# Questions and answers on a minibinder for a site-specific integrase

The target is a site-specific integrase from Bacillales, possibly shown here as a single domain.

Target sequence: MPLWRNPFFLEDQELARLLFYTDLRVGEGLALKWSDMDFEKNLLRVNKTLDITTRKTTTTKTKGSVGYVPFPAFIGEMLERIKKESAEKIYGFNNDMFVFGVVVPYHYSHFRKHFKSLFPELRIHDLRHSYASYLINKGVDIYLVKELMRHDDIKQTTNTYGHLYAERKREAMSVFDD

Starting binder sequence: SKKKEMKKELKKVEKEQKKAEDRLIKKFKKEGFSKEDQDFALEFLLAMYFYRRLKIERRFLNQ

Predicted structure:
């Protein structure tokens, strides 16, 4: 099957969804292995990152920062489907393999190319902050959002913009009603 | 003034966002994206542009 048949490749969509709903940095997402996933608790372990220049995994050395990050149930279902398909297709499949990739991680350059084809004015770095913005737009309690954030500069001002953002989303979604 | 400059930057982002939305919708029509993928891409675009406006406002509030 040609890798370029769908301009938003399966791995690109699934990686983008994961990054969006978990506030992971792209290197953290690319470094995930199946052994990092807890599908019973819908938690993932964040203890390493992929250096996109060298393509080597490095340990996250931030003190007290070995973290377990929750993910929504539908992200867990998505990841379990990927795992089942990979196990059926890949000889010797095991949990030490990458969630995105097999024995080597998915290429950042491919992900970046497809991301920029859809969102030329945006940066991949901005993915990691959009989770808080999404929750505010959905009307989630601002104090719950602050507790769910791994922390960022966005917490201090999130009160002010949540209601305004919900109206903009409703308008954008109406484009699909007919 | 700072407020006027901030409003100018926010308007520029608003124009950029509308352009990006139109580009996405056009691409969906040509490339046969599923409704679920279309919904995700638009939700993501809205969230990303909300975040960009938030950063602009913080910069001008913080001097």
């Amino acid at each position: 099957m040609p890798l370029w048949r769908n301009p938003f490749f399966l791995e690109d969509q699934e990686l983008a969804r994961l990054l969006f709903y978990t506030d992971l940095r792209v290197g953290e997402g690319l470094a995930l292995k199946w052994s990092d996933m807890d599908f019973e608790k819908n938690l993932l372990r964040v203890n390493k990152t992929l250096d996109i220049t060298t393509r080597k995994t490095t340990t996250t050395k931030t003190k007290g920062s070995v973290g377990y990050v929750p993910f929504p149930a539908f992200i867990g279902e998505m990841l379990e489907r990927i795992k089942k398909e990979s196990a059926e297709k890949i000889y010797g499949f095991n949990n030490d393999m990458f969630v995105f990739g097999v024995v080597v991680p998915y290429h950042y350059s491919h992900f970046r190319k497809h991301f920029k084809s859809l969102f030329p004015e945006l940066r991949i770095h901005d993915l990691r902050h959009s989770y808080a913005s999404y929750l505010i737009n959905k009307g989630v309690d601002i104090y719950l959002v602050k507790e769910l954030m791994r922390h960022d500069d966005i917490k201090q001002t999130t009160n002010t913009y949540g209601h305004l953002y919900a109206e903009r989303k409703r308008e954008a979604m109406s484009v699909f009603d007919d | 003034s700072k407020k006027k400059e901030m409003k100018k930057e926010l308007k520029k982002v608003e124009k950029e966002q509308k352009k990006a939305e139109d580009r996405l919708i056009k691409k969906f029509k040509k490339e046969g994206f599923s409704k679920e993928d279309q919904d995700f891409a638009l939700e993501f675009l809205l969230a990303m542009y909300f975040y960009r406006r938030l950063k602009i406002e913080r910069r001008f509030l913080n001097q």

The structures and binding effects described here are all computed; none has been measured in an experiment.

## 1. Phenylalanine 33 to tyrosine

What happens when the parent, meaning the best design so far, takes the edit phenylalanine 33 to tyrosine in the loop between its two helices?

Prediction: binding strength is about the same as the parent's. In the parent, Phe33 rests against the target's Leu118. The tyrosine's own contacts cannot be read with confidence. The edit keeps an aromatic ring and adds a hydroxyl, a small change that may explain the small effect. The parent stays as it is.

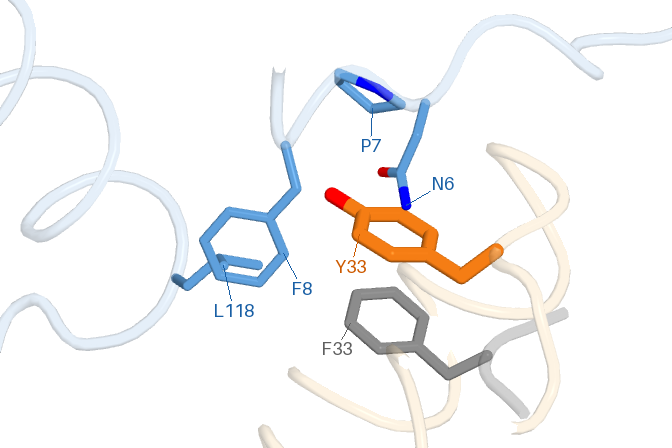
Close-up of phenylalanine 33 to tyrosine with target residues Asn6, Pro7, Phe8 and Leu118; the old side chain is gray, the new one orange and the target's residues blue. Throughout, dashed lines are the polar contacts of just the one model drawn; the description keeps to bonds found in a majority of the models.

## 2. Glutamate 36 to leucine, with leucine 45 to phenylalanine

Both edits fall in helix 2, the binder's second helix. How does the pair compare with the parent?

Prediction: this variant is a poorer predicted binder. In the parent, Glu36 has only marginal contact with the target's Arg17, while Leu45 sits against the target's Phe119. Neither new side chain is placed reliably. Losing a negative charge near Arg17 may hurt, as may the bulkier ring at 45, but the edits come together and cannot be separated. Neither is kept.

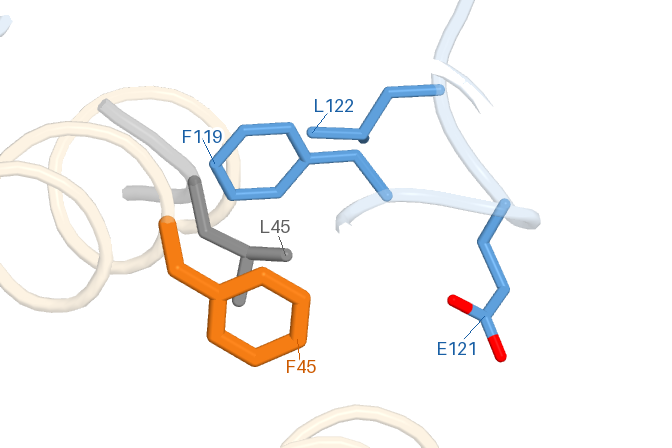
Close-up of leucine 45 to phenylalanine with target residues Phe119, Glu121 and Leu122.

## 3. Glutamine 17 to tyrosine, with lysine 27 to serine

What do these two edits in helix 1 do to predicted binding?

Prediction: it is weaker. Gln17 has no lasting contact with the target in the parent, whereas Lys27 lies along the target's Leu118. The new contacts are not resolved. Serine is much shorter than lysine, so less cover over Leu118 is a plausible reason, though the tyrosine may share the blame. The parent is unchanged.

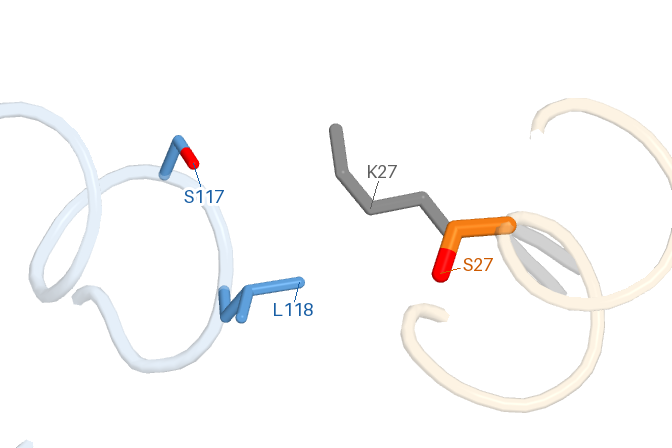
Close-up of lysine 27 to serine with target residues Ser117 and Leu118, the variant laid onto the earlier design's pose.

## 4. Glutamate 57 to phenylalanine

Near the end of helix 2, glutamate 57 becomes phenylalanine. Does an aromatic ring here change the prediction?

Prediction: hardly at all; the variant ranks level with the parent. Glu57 makes no steady contact with the target in this parent, so there is little to lose, and the model gives no trustworthy position for the phenylalanine. The edit is not carried forward.

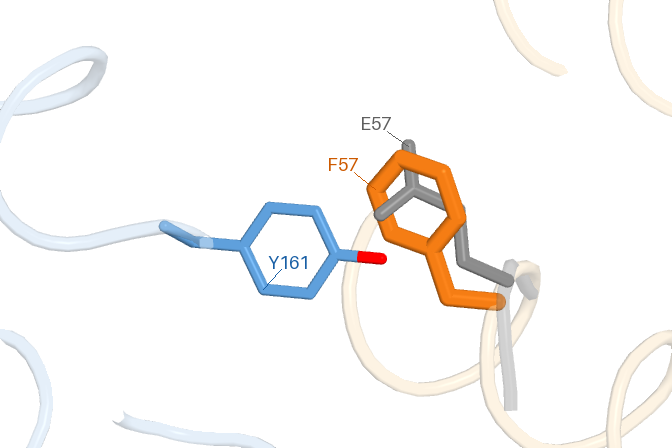
Close-up of glutamate 57 to phenylalanine with target residue Tyr161, the variant laid onto the earlier design's pose.

## 5. Glutamine 17 to glutamate, with leucine 45 to isoleucine

One edit is in helix 1 and the other in helix 2. Where does the pair leave the complex?

Prediction: it is neither stabilized nor destabilized to any clear degree. Residue 17 still has no steady partner, and Ile45 keeps the leucine's place against the target's Phe119, as might be expected of two similar greasy side chains. The modelled pose shifts, and the binder's Arg23 gains a hydrogen bond to the backbone of the target's Leu118, yet the ranking does not move. The parent stands.

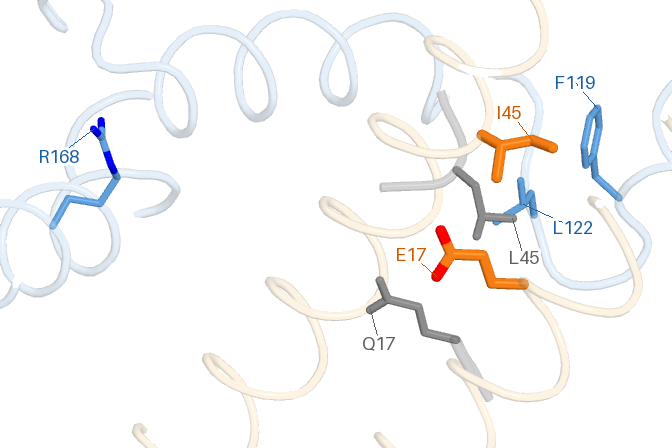
Close-up of leucine 45 to isoleucine and glutamine 17 to glutamate with target residues Phe119, Leu122 and Arg168.

## 6. Tyrosine 51 to asparagine, with arginine 58 to alanine

Both edits trim large side chains in helix 2. Is the variant a better or a poorer predicted binder?

Prediction: a better one. Tyr51 contacts and hydrogen-bonds the target's His129; Asn51 instead hydrogen-bonds Ser133 and sits against Ser130 and Ser133. Arg58 touches the target's Gln156 only lightly, while Ala58 rests on Thr160. Elsewhere, the binder's Arg52 gains a salt bridge with the target's Asp126. A small polar side chain plausibly suits the two serines, but the edits are not tested apart. Both are carried forward into a new parent.

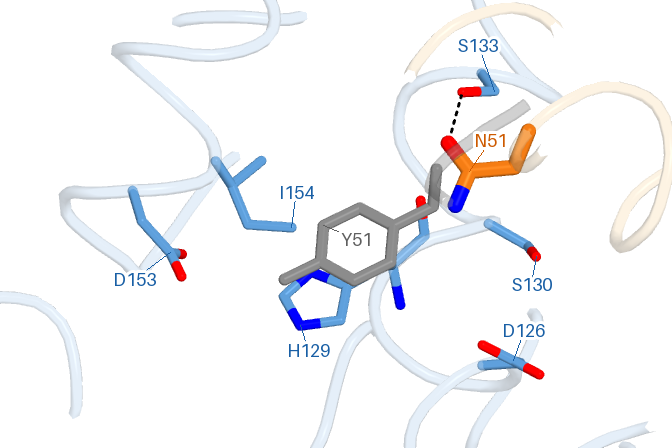
Close-up of tyrosine 51 to asparagine with target residues Asp126, His129, Ser130, Ser133, Asp153 and Ile154.

## 7. Phenylalanine 33 to proline, with glutamate 43 to glutamine

What follows when the loop edit at 33 is joined by an edit at 43 in helix 2?

Prediction: binding is about as strong as before. Pro33 keeps contact with the target's Phe9 but loses Leu118. Gln43 keeps the glutamate's hydrogen bond to the target's Tyr134 and, having no charge, gives up the salt bridge with Lys138. These losses do not register in the ranking, which suggests that neither contact is decisive here. Neither edit is adopted.

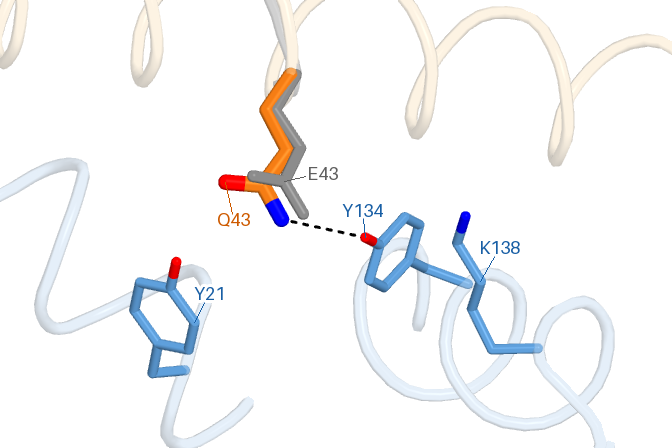
Close-up of glutamate 43 to glutamine with target residues Tyr21, Tyr134 and Lys138.

## 8. Phenylalanine 44 to glutamate, with glutamate 57 to valine

One edit puts a charge in the middle of helix 2, and the other removes one near its end. How does the complex respond?

Prediction: the pair strongly destabilizes it. In the parent, Phe44 is surrounded by the target's Phe20, Phe115, Phe119 and Leu127, and Glu57 now forms a salt bridge with Arg168. The new side chains have no dependable placement. A charge among greasy residues is a likely cause, and the lost salt bridge may add to it; this variant cannot divide the effect. The parent is retained.

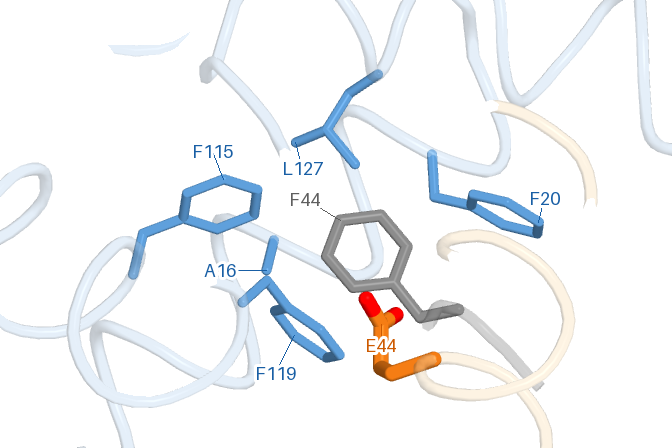
Close-up of phenylalanine 44 to glutamate with target residues Ala16, Phe20, Phe115, Phe119 and Leu127.

## 9. Leucine 46 to phenylalanine

Leucine 46 lies in helix 2. Does a larger side chain alter predicted binding?

Prediction: not noticeably. Leu46 has no steady target contact, and Phe46 reaches Asn137. The binder's Ala41 and Leu61 also pick up contacts, with the target's Phe119 and Glu167. A greasy ring gains little from a polar asparagine, which may be why the added contact brings no advantage. Leucine stays.

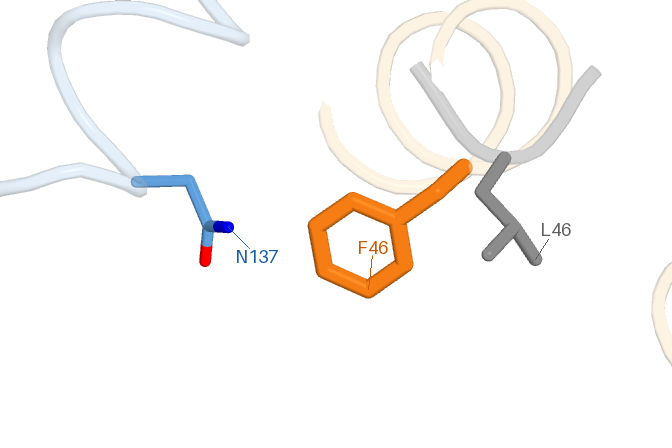
Close-up of leucine 46 to phenylalanine with target residue Asn137.

## 10. Alanine 41 to leucine

Early in helix 2, alanine 41 becomes leucine. What does the extra bulk do?

Prediction: it stabilizes the complex. Ala41 only grazes the target's Phe119, whereas Leu41 covers both Leu118 and Phe119. The gain comes despite two losses: the binder's Phe33 leaves Leu118, and Arg52 drops its salt bridge with Asp126. As a single edit, this points to greasy contact at 41 as the likely benefit. Leu41 joins the parent.

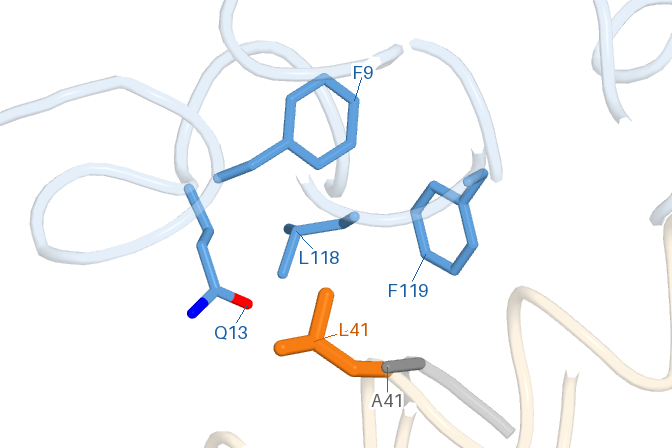
Close-up of alanine 41 to leucine with target residues Phe9, Gln13, Leu118 and Phe119.

## 11. Phenylalanine 44 to glutamate

How does this edit fare by itself, in the parent that now carries Leu41?

Prediction: binding is weaker. Phe44 touches the target's Ala16, Phe20, Phe115, Phe119 and Leu127; of these, Glu44 keeps only Phe20. The binder's Asn51 also loses a hydrogen bond to the backbone of Arg128. With no second edit involved, the result supports the inference that a charge is unwelcome among these greasy residues. Phe44 remains in the parent.

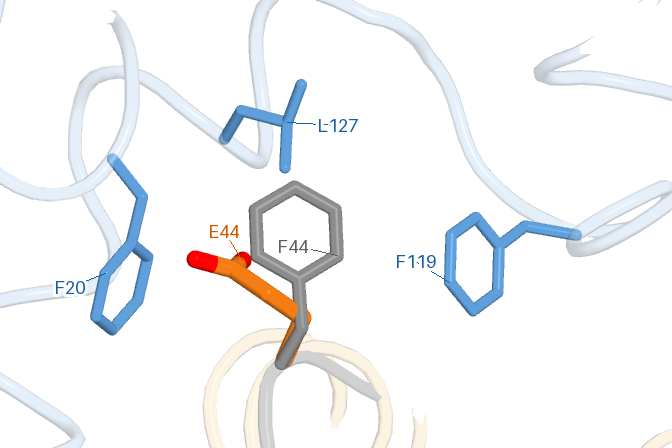
Close-up of phenylalanine 44 to glutamate with target residues Phe20, Phe119 and Leu127, the old binder laid onto the new pose.

## 12. Phenylalanine 44 to valine

What if the side chain at 44 stays greasy but becomes smaller?

Prediction: the variant is a better predicted binder. Val44 keeps the target's Phe20 and Phe119 but gives up Ala16, Phe115 and Leu127, and Asn51 again loses its bond to the backbone of Arg128. Valine is nonpolar, so it fits the surroundings, but the contact list shrinks and does not explain why it outranks phenylalanine. Val44 is carried forward.

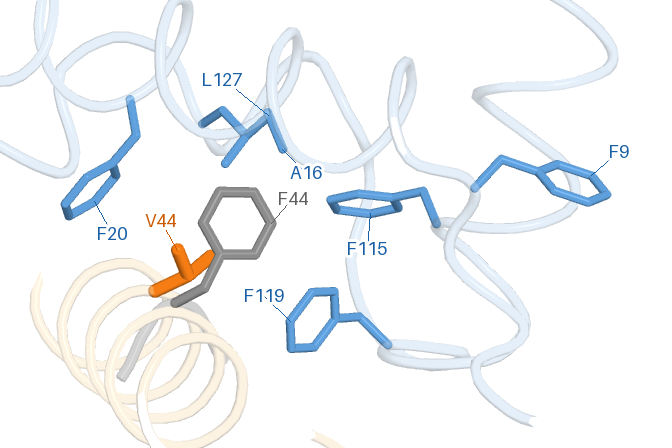
Close-up of phenylalanine 44 to valine with target residues Phe9, Ala16, Phe20, Phe115, Phe119 and Leu127.

## 13. Alanine 20 to proline, with phenylalanine 40 to methionine

One edit falls within helix 1 and the other in helix 2. What is their joint effect?

Prediction: binding is far weaker. Pro20 sits against the target's Glu121, but the binder's Glu16 and Arg23 lose contacts with Glu121 and Pro120. Phe40 covers Ala16, Arg17, Phe20 and Tyr21, while Met40 holds only Arg17. Proline tends to disrupt helices, and the lost aromatic contacts may also matter, so the blame stays shared. The parent is not altered.

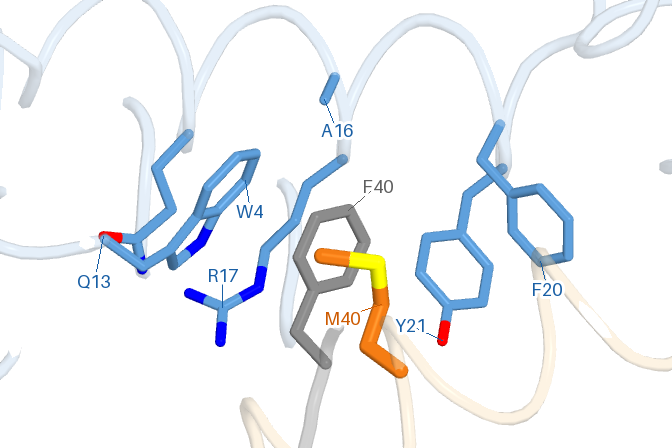
Close-up of phenylalanine 40 to methionine with target residues Trp4, Gln13, Ala16, Arg17, Phe20 and Tyr21.

## 14. Arginine 23 to tyrosine, with glutamate 43 to isoleucine

Each edit replaces a charged side chain, one in each helix. Does the complex gain or lose?

Prediction: it gains stability. Arg23 contacts the target's Pro120 and has a salt bridge with Glu121; Tyr23 trades that bridge for contact with Leu118 and Pro120 and a hydrogen bond to the backbone of Ser117. Ile43 keeps the glutamate's contacts with Phe20 and Tyr134 but loses its hydrogen bond to Tyr21. Less polar side chains plausibly suit these greasy neighbors, though the edits' shares are unknown. Both enter the parent.

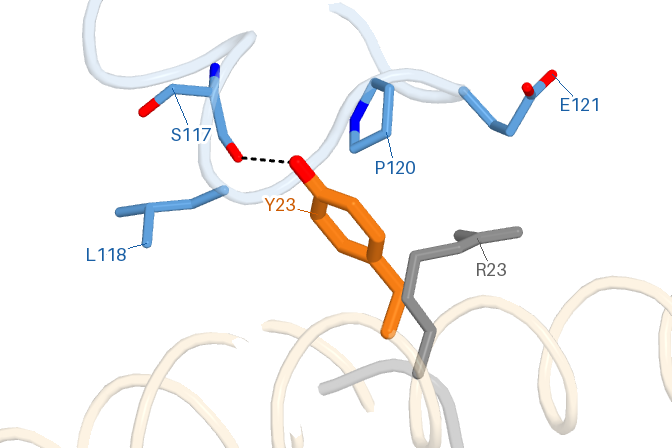
Close-up of arginine 23 to tyrosine with target residues Ser117, Leu118, Pro120 and Glu121.

## 15. Methionine 48 to lysine, with glutamate 57 to valine

How does the parent tolerate a positive charge at 48 together with the loss of a negative one at 57?

Prediction: poorly; this is a much poorer predicted binder. Lys48 gains a salt bridge with the target's Asp126 but gives up Phe115, Phe119 and Leu127. Val57 swaps the salt bridge with Arg168 for contact with Ile154, and the whole pose shifts. A charge replacing a greasy side chain is a likely contributor, but the edits are not separated. Neither is accepted.

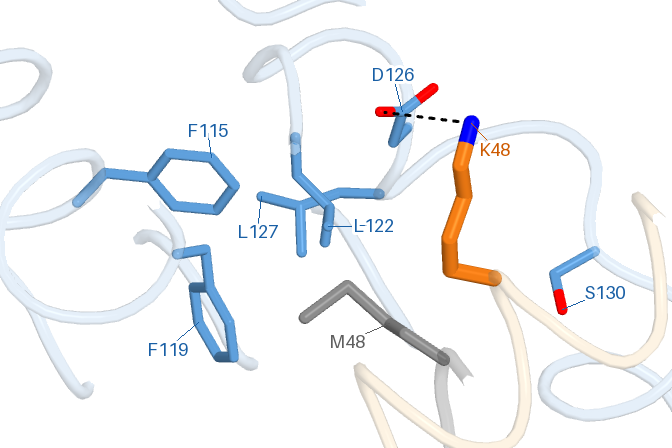
Close-up of methionine 48 to lysine with target residues Phe115, Phe119, Leu122, Asp126, Leu127 and Ser130.

## Which design finishes as the best?

It is the parent from variant 14, carrying tyrosine 23, leucine 41, isoleucine 43, valine 44, asparagine 51 and alanine 58. Its predicted binding is far stronger than the starting design's.

Final binder sequence: SKKKEMKKELKKVEKEQKKAEDYLIKKFKKEGFSKEDQDFLLIVLLAMYFNRRLKIEARFLNQ

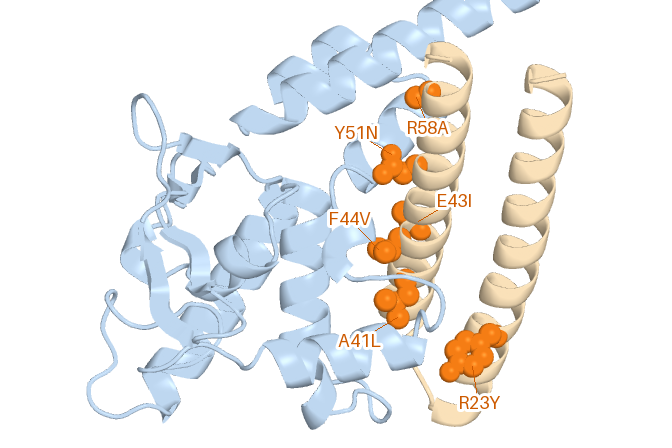
The whole final complex, with the target in pale blue, the binder in pale orange and the side chains that differ from the start as orange spheres.

## What does this target want from a binder?

The predictions favor a greasy face on helix 2, set against the target's Phe20, Phe115, Leu118, Phe119 and Leu127. Position 41 wants bulk, on the evidence of a single edit. Position 44 wants a nonpolar side chain: valine ranks above phenylalanine, and glutamate falls behind both times it appears. Met48 and Phe40 are best kept, although their replacements were tried only alongside other edits. At 45, leucine and isoleucine look interchangeable, while phenylalanine is doubtful.

At the edges, polarity has a place. Asn51 suits the serine-lined stretch around Ser133, Asp37 pairs with Arg17, and Glu57 pairs with Arg168 in the final model. The case for Glu57 is tentative: phenylalanine there made no difference in the starting design, and valine failed only in company. Tyr23 and Ile43 are favored as a pair, as are Asn51 and Ala58. Position 33 tolerates change.

What to avoid, then, is a charge facing the greasy patch and, more cautiously, proline within helix 1. Contact counting alone is a weak guide, since valine 44 improves the prediction while touching fewer target residues.